The target was UPF0250 protein CMK43_07950 from Cellvibrionales.

Target sequence: MRETPPLLEFPCSYPIKILGEKNPDLREQIVSVIKKHSSTFDDQLTKIRQSRKGRWQSITIVLHATGEHQIKAIYDDLSHNPLVRMVL

Starting minibinder: MSEQIERLLELIARGDVESPEFDALVDSIEGRSAPETNALAKEALERSPELRQAFRERYGRYAERAIRYYEEVLR

Predicted structure:
């Protein structure tokens, strides 16, 4: 990528999409990670969609992001969760 | 493998997560860890300007940060 990426201005609404296994504990584990890094997380905006056969779920949360370090820490924590397959 | 990840990302970018094709593609990465899958996604985004554009249309400037995050995680 040679183009200058656009700069994020903080604070901002930052959607994070997690693709993981269907498991009743996954949402709670994701929420726990977000709350560890954010005091203002509003879980009411969380969206969950199931795959057609219900083996996988797509969970989208909306972070009130305050900086790049915060976002990186969240991605790192989520990526170590064994139920998580991809974090976008 | 890289073709499968590229297609999966295209479906995610369009929001098409309830189709038989999506199920098959996600099943194809079963058993892989999130760091392994994220590395493949980073490679796909680096190779495909069309895929990056699709993500920009859905996620705006956040797509560039996702690419940067993968670079930092994988260094």
């Amino acid at each position: 990528m040679r183009e200058t990426p656009p700069l994020l201005e903080f604070p901002c609404s930052y959607p994070i999409k997690i693709l993981g296994e269907k498991n009743p504990d996954l949402r709670e584990q994701i929420v726990s990670v977000i709350k560890k890094h954010s005091s203002t997380f509003d879980d009411q905006l969380t969206k969950i969609r199931q795959s057609r056969k219900g083996r996988w779920q797509s969970i989208t949360i909306v972070l009130h992001a305050t900086g790049e370090h915060q976002i990186k820490a969240i991605y790192d924590d989520l990526s170590h969760n064994p139920l998580v397959r991809m974090v976008l | 493998m890289s073709e499968q990840i590229e297609r999966l990302l295209e479906l995610i970018a369009r929001g098409d997560v309830e189709s038989p094709e999506f199920d098959a593609l996600v099943d194809s990465i079963e058993g892989r860890s999130a760091p392994e899958t994220n590395a493949l996604a980073k490679e796909a985004l680096e190779r495909s300007p069309e895929l990056r554009q699709a993500f920009r249309e859905r996620y705006g400037r956040y797509a560039e940060r996702a690419i940067r995050y993968y670079e930092e995680v994988l260094r």

All structures and binding effects described here were computed, and none was measured in a laboratory.

The first mutant changed binder Ser19 to Ile, Ala34 to Thr and Arg56 to His. Ala34 had rested against target Ser79, Val84 and Arg85, Ser19 grazed target Arg52, and Arg56 had no stable partner. As a result of these replacements, predicted affinity was lost. The binder could not be placed reliably, leaving the cause unclear.

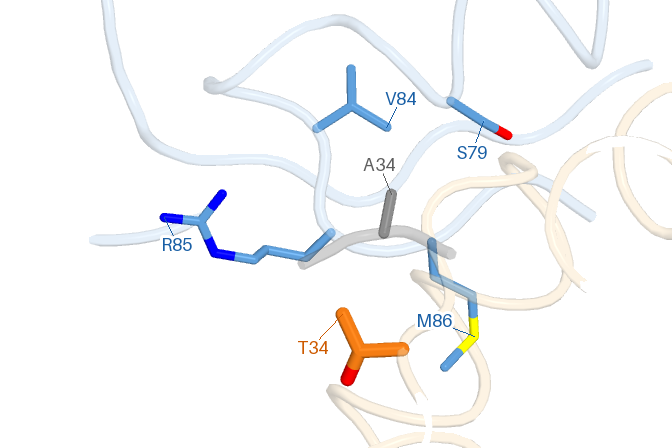
Ala34 to Thr overlaid on the earlier pose, with the old side chain gray, the new one orange, and target Ser79, Val84, Arg85 and Met86 blue. These views use one predicted model apiece and draw its polar contacts as dashes; some don't hold up in repeat predictions, and the text doesn't count them.

Next came Leu8 to Asn, Ser33 to Lys and Arg52 to Trp. Leu8 had brushed target Leu19 and Met86, Ser33 brushed target Arg85, and binder Arg52 made no lasting contact. Introducing these decreased predicted affinity. No trustworthy complex emerged to explain why.

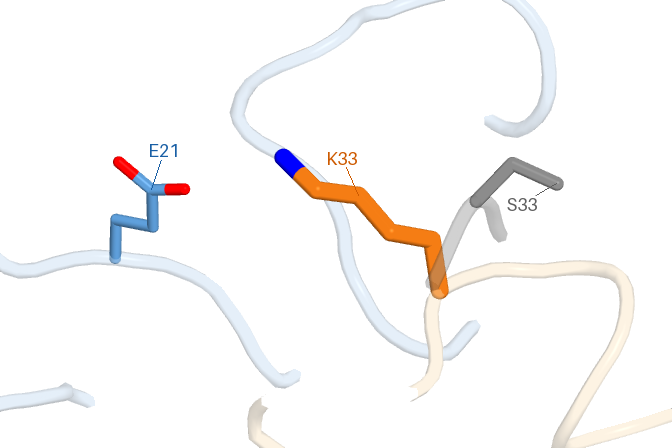
Ser33 to Lys, with target Glu21.

Val17 to Glu, Ala66 to Tyr and Val73 to Ile followed. Val17 had leaned on target Arg49, while the others skimmed target Tyr14 and Lys72, respectively. The mutant was predicted to bind more tightly and became the parent sequence. Glu17 formed salt bridges with target Lys17 and Arg49, Tyr66 met target Leu88, and Ile73 met target Lys72. Charge pairing and fuller packing may both have helped.

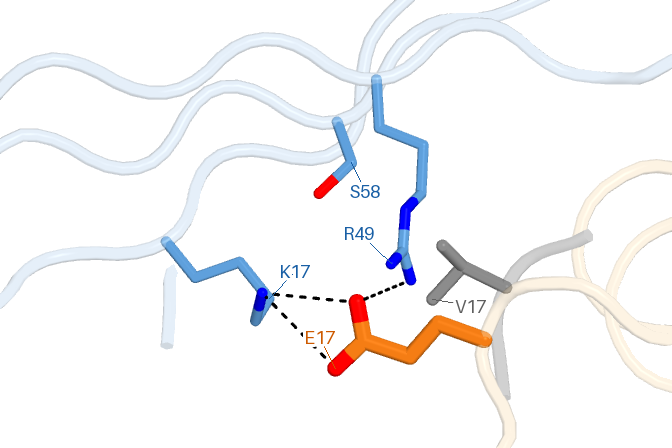
Val17 to Glu, with target Lys17, Arg49 and Ser58.

Thr37 to Glu was paired with Glu72 to Asn. Thr37 had hydrogen-bonded to the target's Arg85 backbone and touched its Met86, while Glu72 lay near the like-charged target Glu68. The pair disfavored modelled binding. The pose was uncertain, though a charge beside Met86 may have been costly.

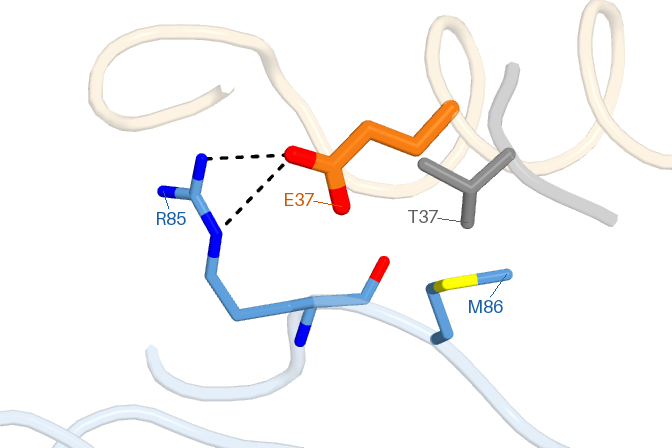
Thr37 to Glu, with target Arg85 and Met86.

Another mutant combined Glu17 to Val, Asn38 to Ser and Tyr70 to Gln. Glu17 had bridged target Lys17 and Arg49, Asn38 and Tyr70 hydrogen-bonded to the target's Val87 backbone, and Tyr70 touched target Leu88. With these in place, predicted engagement was worse than for the parent sequence. Those salt bridges and hydrogen bonds disappeared, and any of the losses could have mattered.

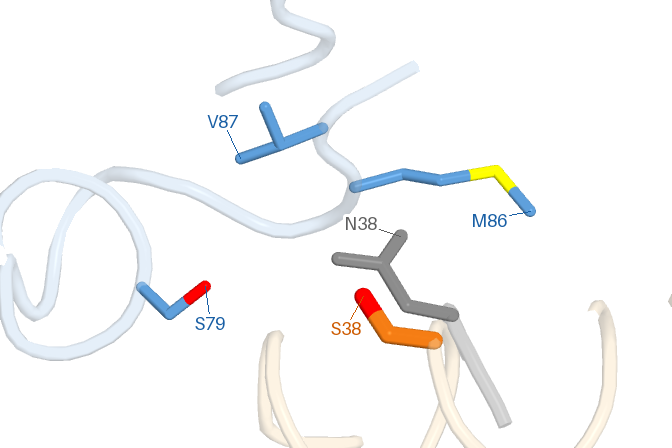
Asn38 to Ser, with target Ser79, Met86 and Val87.

Thr37 to Met, Glu46 to Phe and Tyr70 to Phe were tried together. Thr37 and Tyr70 had hydrogen-bonded to the target backbone at Arg85 and Val87, and Glu46 had no regular partner. The computed expectation was unchanged binding, so the parent sequence stayed. Both bonds vanished, but Met37 lay against target Arg85 and Met86, and Phe70 against target Leu88, suggesting that packing could suffice there.

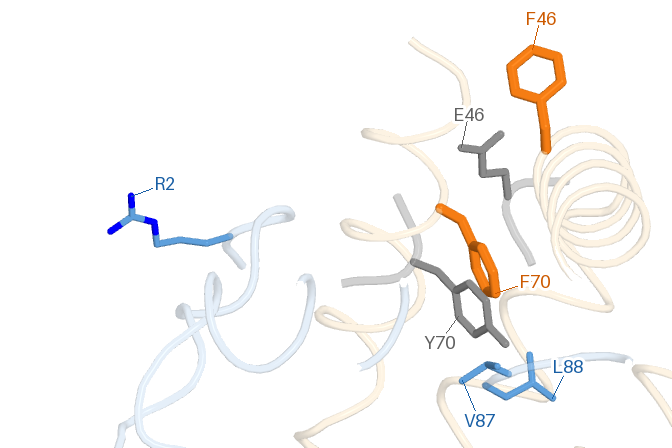
Tyr70 to Phe and Glu46 to Phe, with target Arg2, Val87 and Leu88.

Arg32 to Leu came with Tyr69 to Gln. Loop residue Arg32 had grazed target Val84 and Arg85, and Tyr69 contacted target Glu68 and Ile71. Predicted affinity was gained as a result, and both replacements were kept. The Leu32 backbone hydrogen-bonded to target Arg85, while Gln69 reached the target's Tyr75, Leu88 and Val87 backbone. A closer fit along the target's last strand was a plausible cause.

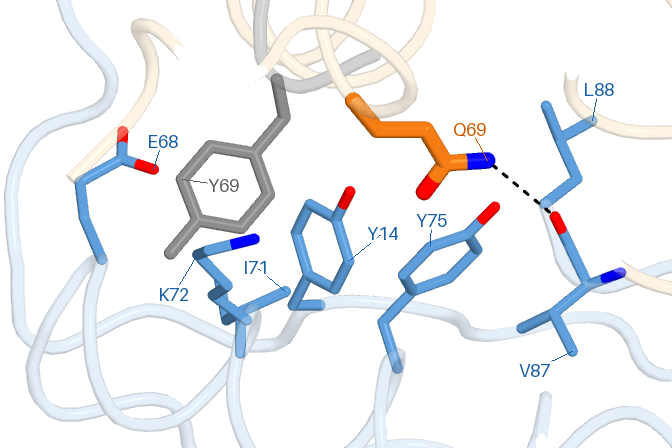
Tyr69 to Gln, with target Glu68, Ile71, Tyr75, Val87 and Leu88.

Pro20 to Asp and Ile29 to Phe, in helix 2, joined Thr37 to Val, in helix 3. Pro20 had touched target Arg52, Ile29 skimmed target Arg85, and Thr37 bonded to the Arg85 backbone. Introducing them increased modelled affinity, giving a new parent sequence. The binder shifted, with Phe29 against target Arg85, Val37 against target Arg85 and Met86, and Asp20 unengaged. Nonpolar cover apparently suited the methionine and the arginine's hydrocarbon stem.

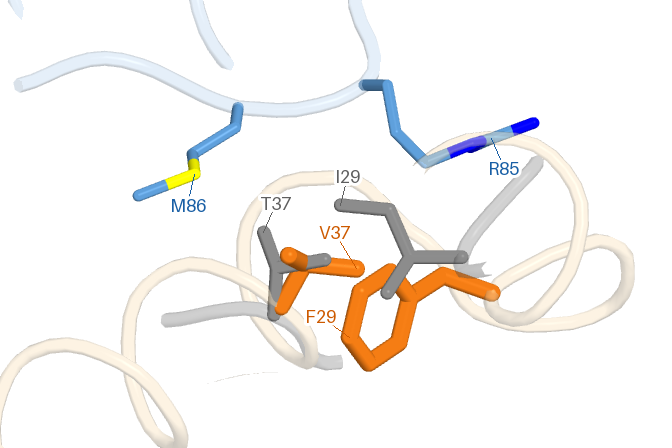
Thr37 to Val and Ile29 to Phe, with target Arg85 and Met86.

Helix 5 received Arg61 to Pro, Tyr62 to Glu and Glu72 to Arg. Only Tyr62 had reached the target, lightly, at Pro15. This mutant was predicted to bind far more tightly and was carried forward. Arg72 formed a salt bridge with target Glu68, and binder Arg65 settled against target Pro6 and Leu7. The charge reversal offered the simplest explanation, although Pro61 and Glu62, without contacts of their own, might have acted indirectly.

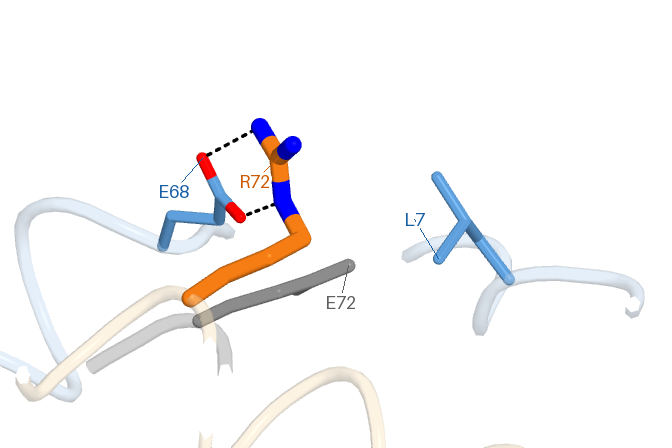
Glu72 to Arg, with target Leu7 and Glu68.

Glu3 to Asp, Gln4 to Lys and Leu74 to Met altered binder residues lacking persistent target contacts. Their influence on predicted binding was neutral, and they were not kept. Met74 reached target Tyr75 while binder Arg65 left target Leu7, perhaps an even trade.

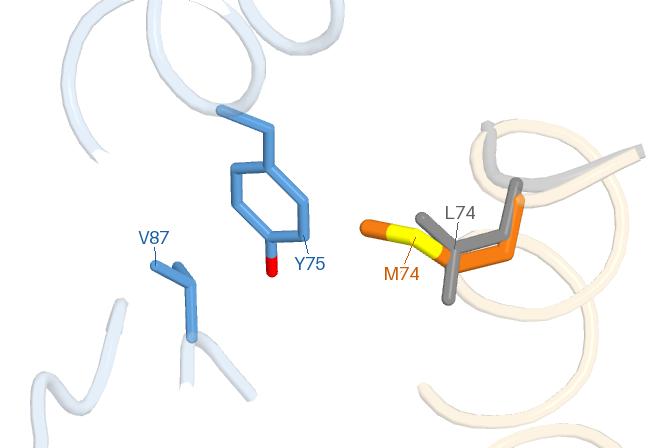
Leu74 to Met, with target Tyr75 and Val87.

The next mutant carried Ile12 to Phe, Leu45 to Ile and Glu64 to Ser. Ile12, in helix 1, had sat against target Lys17 and Leu88, while Leu45 grazed target Leu88 and Glu64 target Pro5. With these in place, the modelled target was engaged far worse than by the parent sequence. Phe12 kept the same partners, but the binder moved and lost some packing at target Arg49, Gln50 and Met86. The ring may have been too bulky.

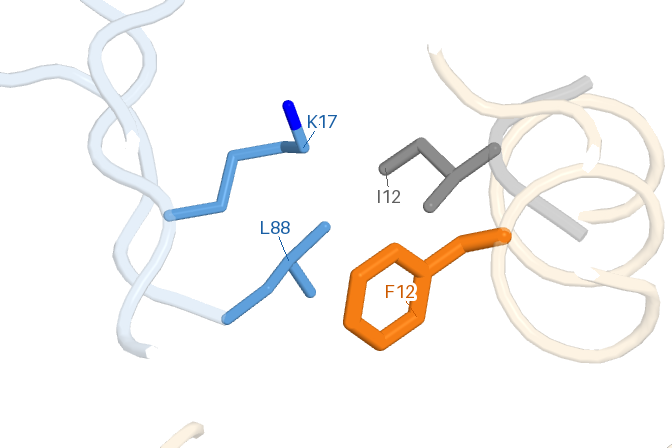
Ile12 to Phe, with target Lys17 and Leu88.

Glu18 to Gln, Asp20 to Asn and Pro35 to Leu followed. Glu18 had formed a salt bridge with target Arg49, Asp20 brushed target Ser51, and Pro35 rested on target Ser79. The prediction was greatly weakened binding. Asn20 hydrogen-bonded to target Arg52 and Leu35 added target His80, but Gln18 lost the bridge and neighboring Glu17 lost packing. Removing negative charge beside this basic patch was a likely cause.

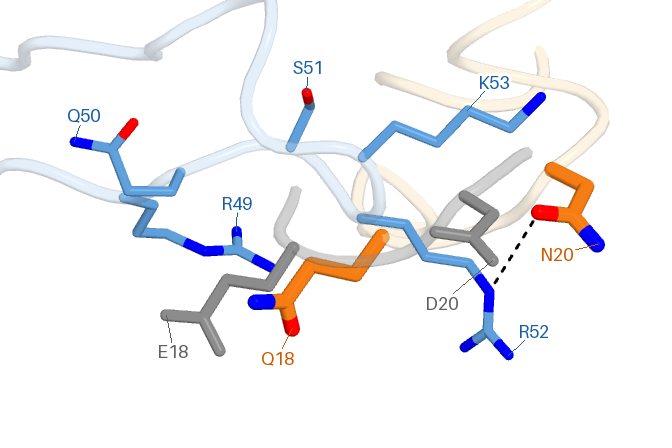
Glu18 to Gln and Asp20 to Asn, with target Arg49 through Lys53.

Pro35 to Asp was combined with Leu74 to Met. Of the old residues, only Pro35 had a consistent partner, target Ser79. Predicted affinity was neither gained nor lost, and the parent sequence stood. Asp35 only skimmed target Ser79 and His80, while Met74 again met target Tyr75, so small effects may have cancelled.

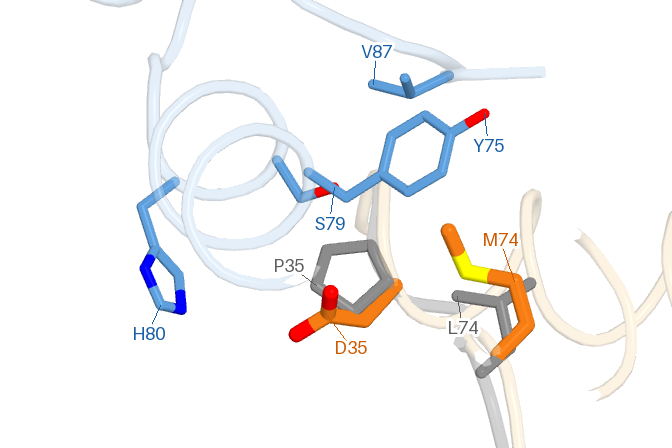
Pro35 to Asp and Leu74 to Met, with target Tyr75, Ser79, His80 and Val87.

Then came Asp23 to Glu, Glu30 to Leu and Tyr70 to Phe. Asp23 had hydrogen-bonded to the target backbone at Arg55 and Trp56, as Tyr70 had at Val87, and Glu30 grazed target Arg85. Introducing these lowered computed affinity. Glu23 traded the Trp56 bond for one to target Ser51, Leu30 touched Trp56, and Phe70 lost its bond. Since Phe70 had appeared in a neutral mutant, the other replacements seemed likelier causes.

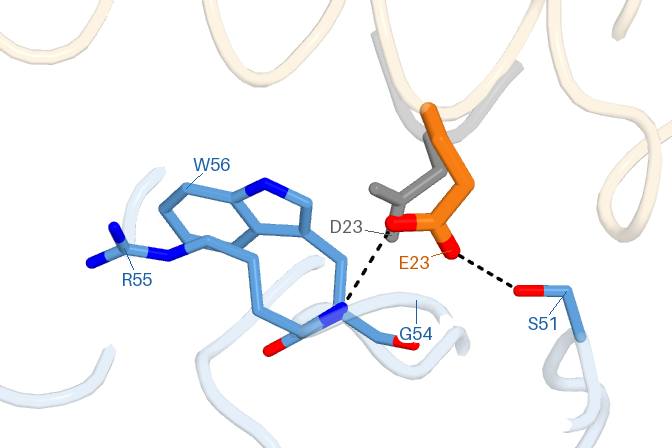
Asp23 to Glu, with target Ser51, Gly54, Arg55 and Trp56.

Glu18 to Asn, Glu30 to Asp and Asn38 to Arg were made together. Glu18 had paired with target Arg49, Glu30 brushed target Arg85, and Asn38 hydrogen-bonded to the target's Ser79 and Val87 backbone. The binder was predicted to hold the target far less tightly. Asn18 touched target Arg52 instead, Asp30 was unengaged, and Arg38 kept only the Ser79 bond. This again suggested a need for the charge at position 18, though the lost backbone bond could also have contributed.

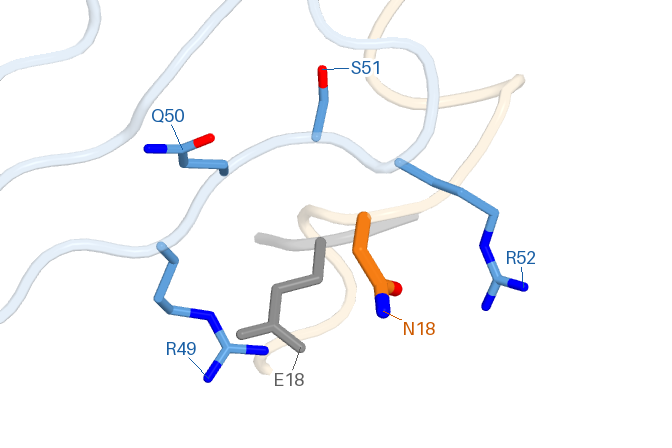
Glu18 to Asn, with target Arg49 through Arg52.

Glu17 to Gly accompanied Phe22 to Tyr and Arg75 to His. Glu17 had engaged target Lys17, Arg49 and Ser58, Phe22 lay on target Leu19, and Arg75 grazed target Glu68. The set strongly disfavored predicted binding. No dependable pose resulted, so the loss of the acid's salt bridges remained only a possible explanation.

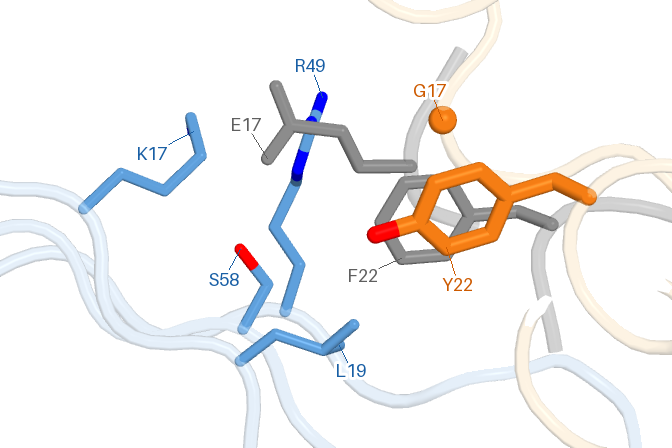
Glu17 to Gly and Phe22 to Tyr, with target Lys17, Leu19, Arg49 and Ser58.

Leu9 to Phe, Arg58 to Ser and Ile73 to Met made another mutant. Leu9 had touched target Leu88, Arg58 sat near the like-charged target Arg49, and Ile73 nestled against target Ile71, Lys72 and Tyr75. With these in place, predicted engagement fell far below that of the parent sequence. Phe9 added target Met86, Ser58 had no partner, and Met73 kept the same neighbors. These contacts did not explain the drop, although binder Ile5, Glu17 and Glu18 lost some packing.

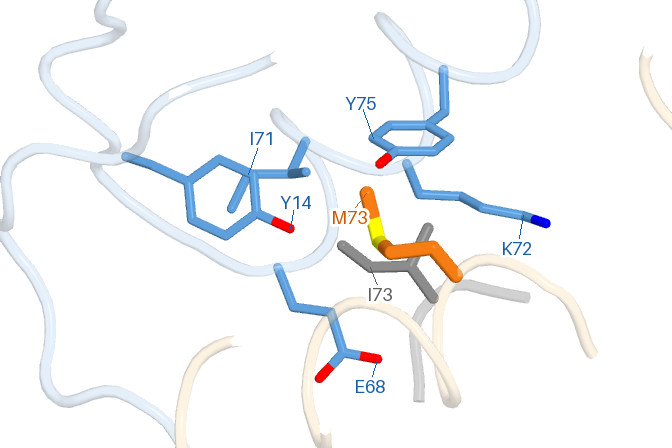
Ile73 to Met, with target Tyr14, Glu68, Ile71, Lys72 and Tyr75.

The best design was the parent sequence completed by Pro61, Glu62 and Arg72, which also retained Glu17, Asp20, Phe29, Leu32, Val37, Tyr66, Gln69 and Ile73. It was predicted to bind far better than the starting design, with a confidently modelled interface.

Final sequence: MSEQIERLLELIARGDEESDEFDALVDSFEGLSAPEVNALAKEALERSPELRQAFRERYGPEAERYIRQYERILR

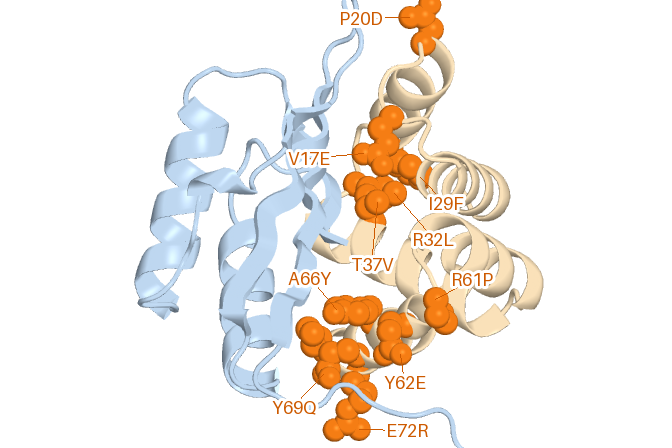
The final complex, with the target pale blue, the binder pale orange and side chains differing from the start as orange spheres.

Overall, the predictions favored complementary charges: glutamates at binder positions 17 and 18 facing the target's Lys17 and Arg49 patch, and arginine at binder 72 facing target Glu68. Along the target's last strand, from Arg85 to Leu88, they favored nonpolar packing from binder Leu9, Ile12, Phe29 and Val37, with an aromatic ring at 70. Binder Asp23 and Asn38 supplied short polar groups for hydrogen bonds to the target backbone. In helix 5, Tyr66 and Gln69 ended up against target Leu8 and Tyr14, and Ile73 against the target helix around Tyr75.

The predictions argued against removing either loop glutamate, enlarging binder 9 or 12 to Phe, placing an acid at 37, or replacing Asp23 or Asn38. Because every mutant carried several replacements, each of these preferences remained an inference.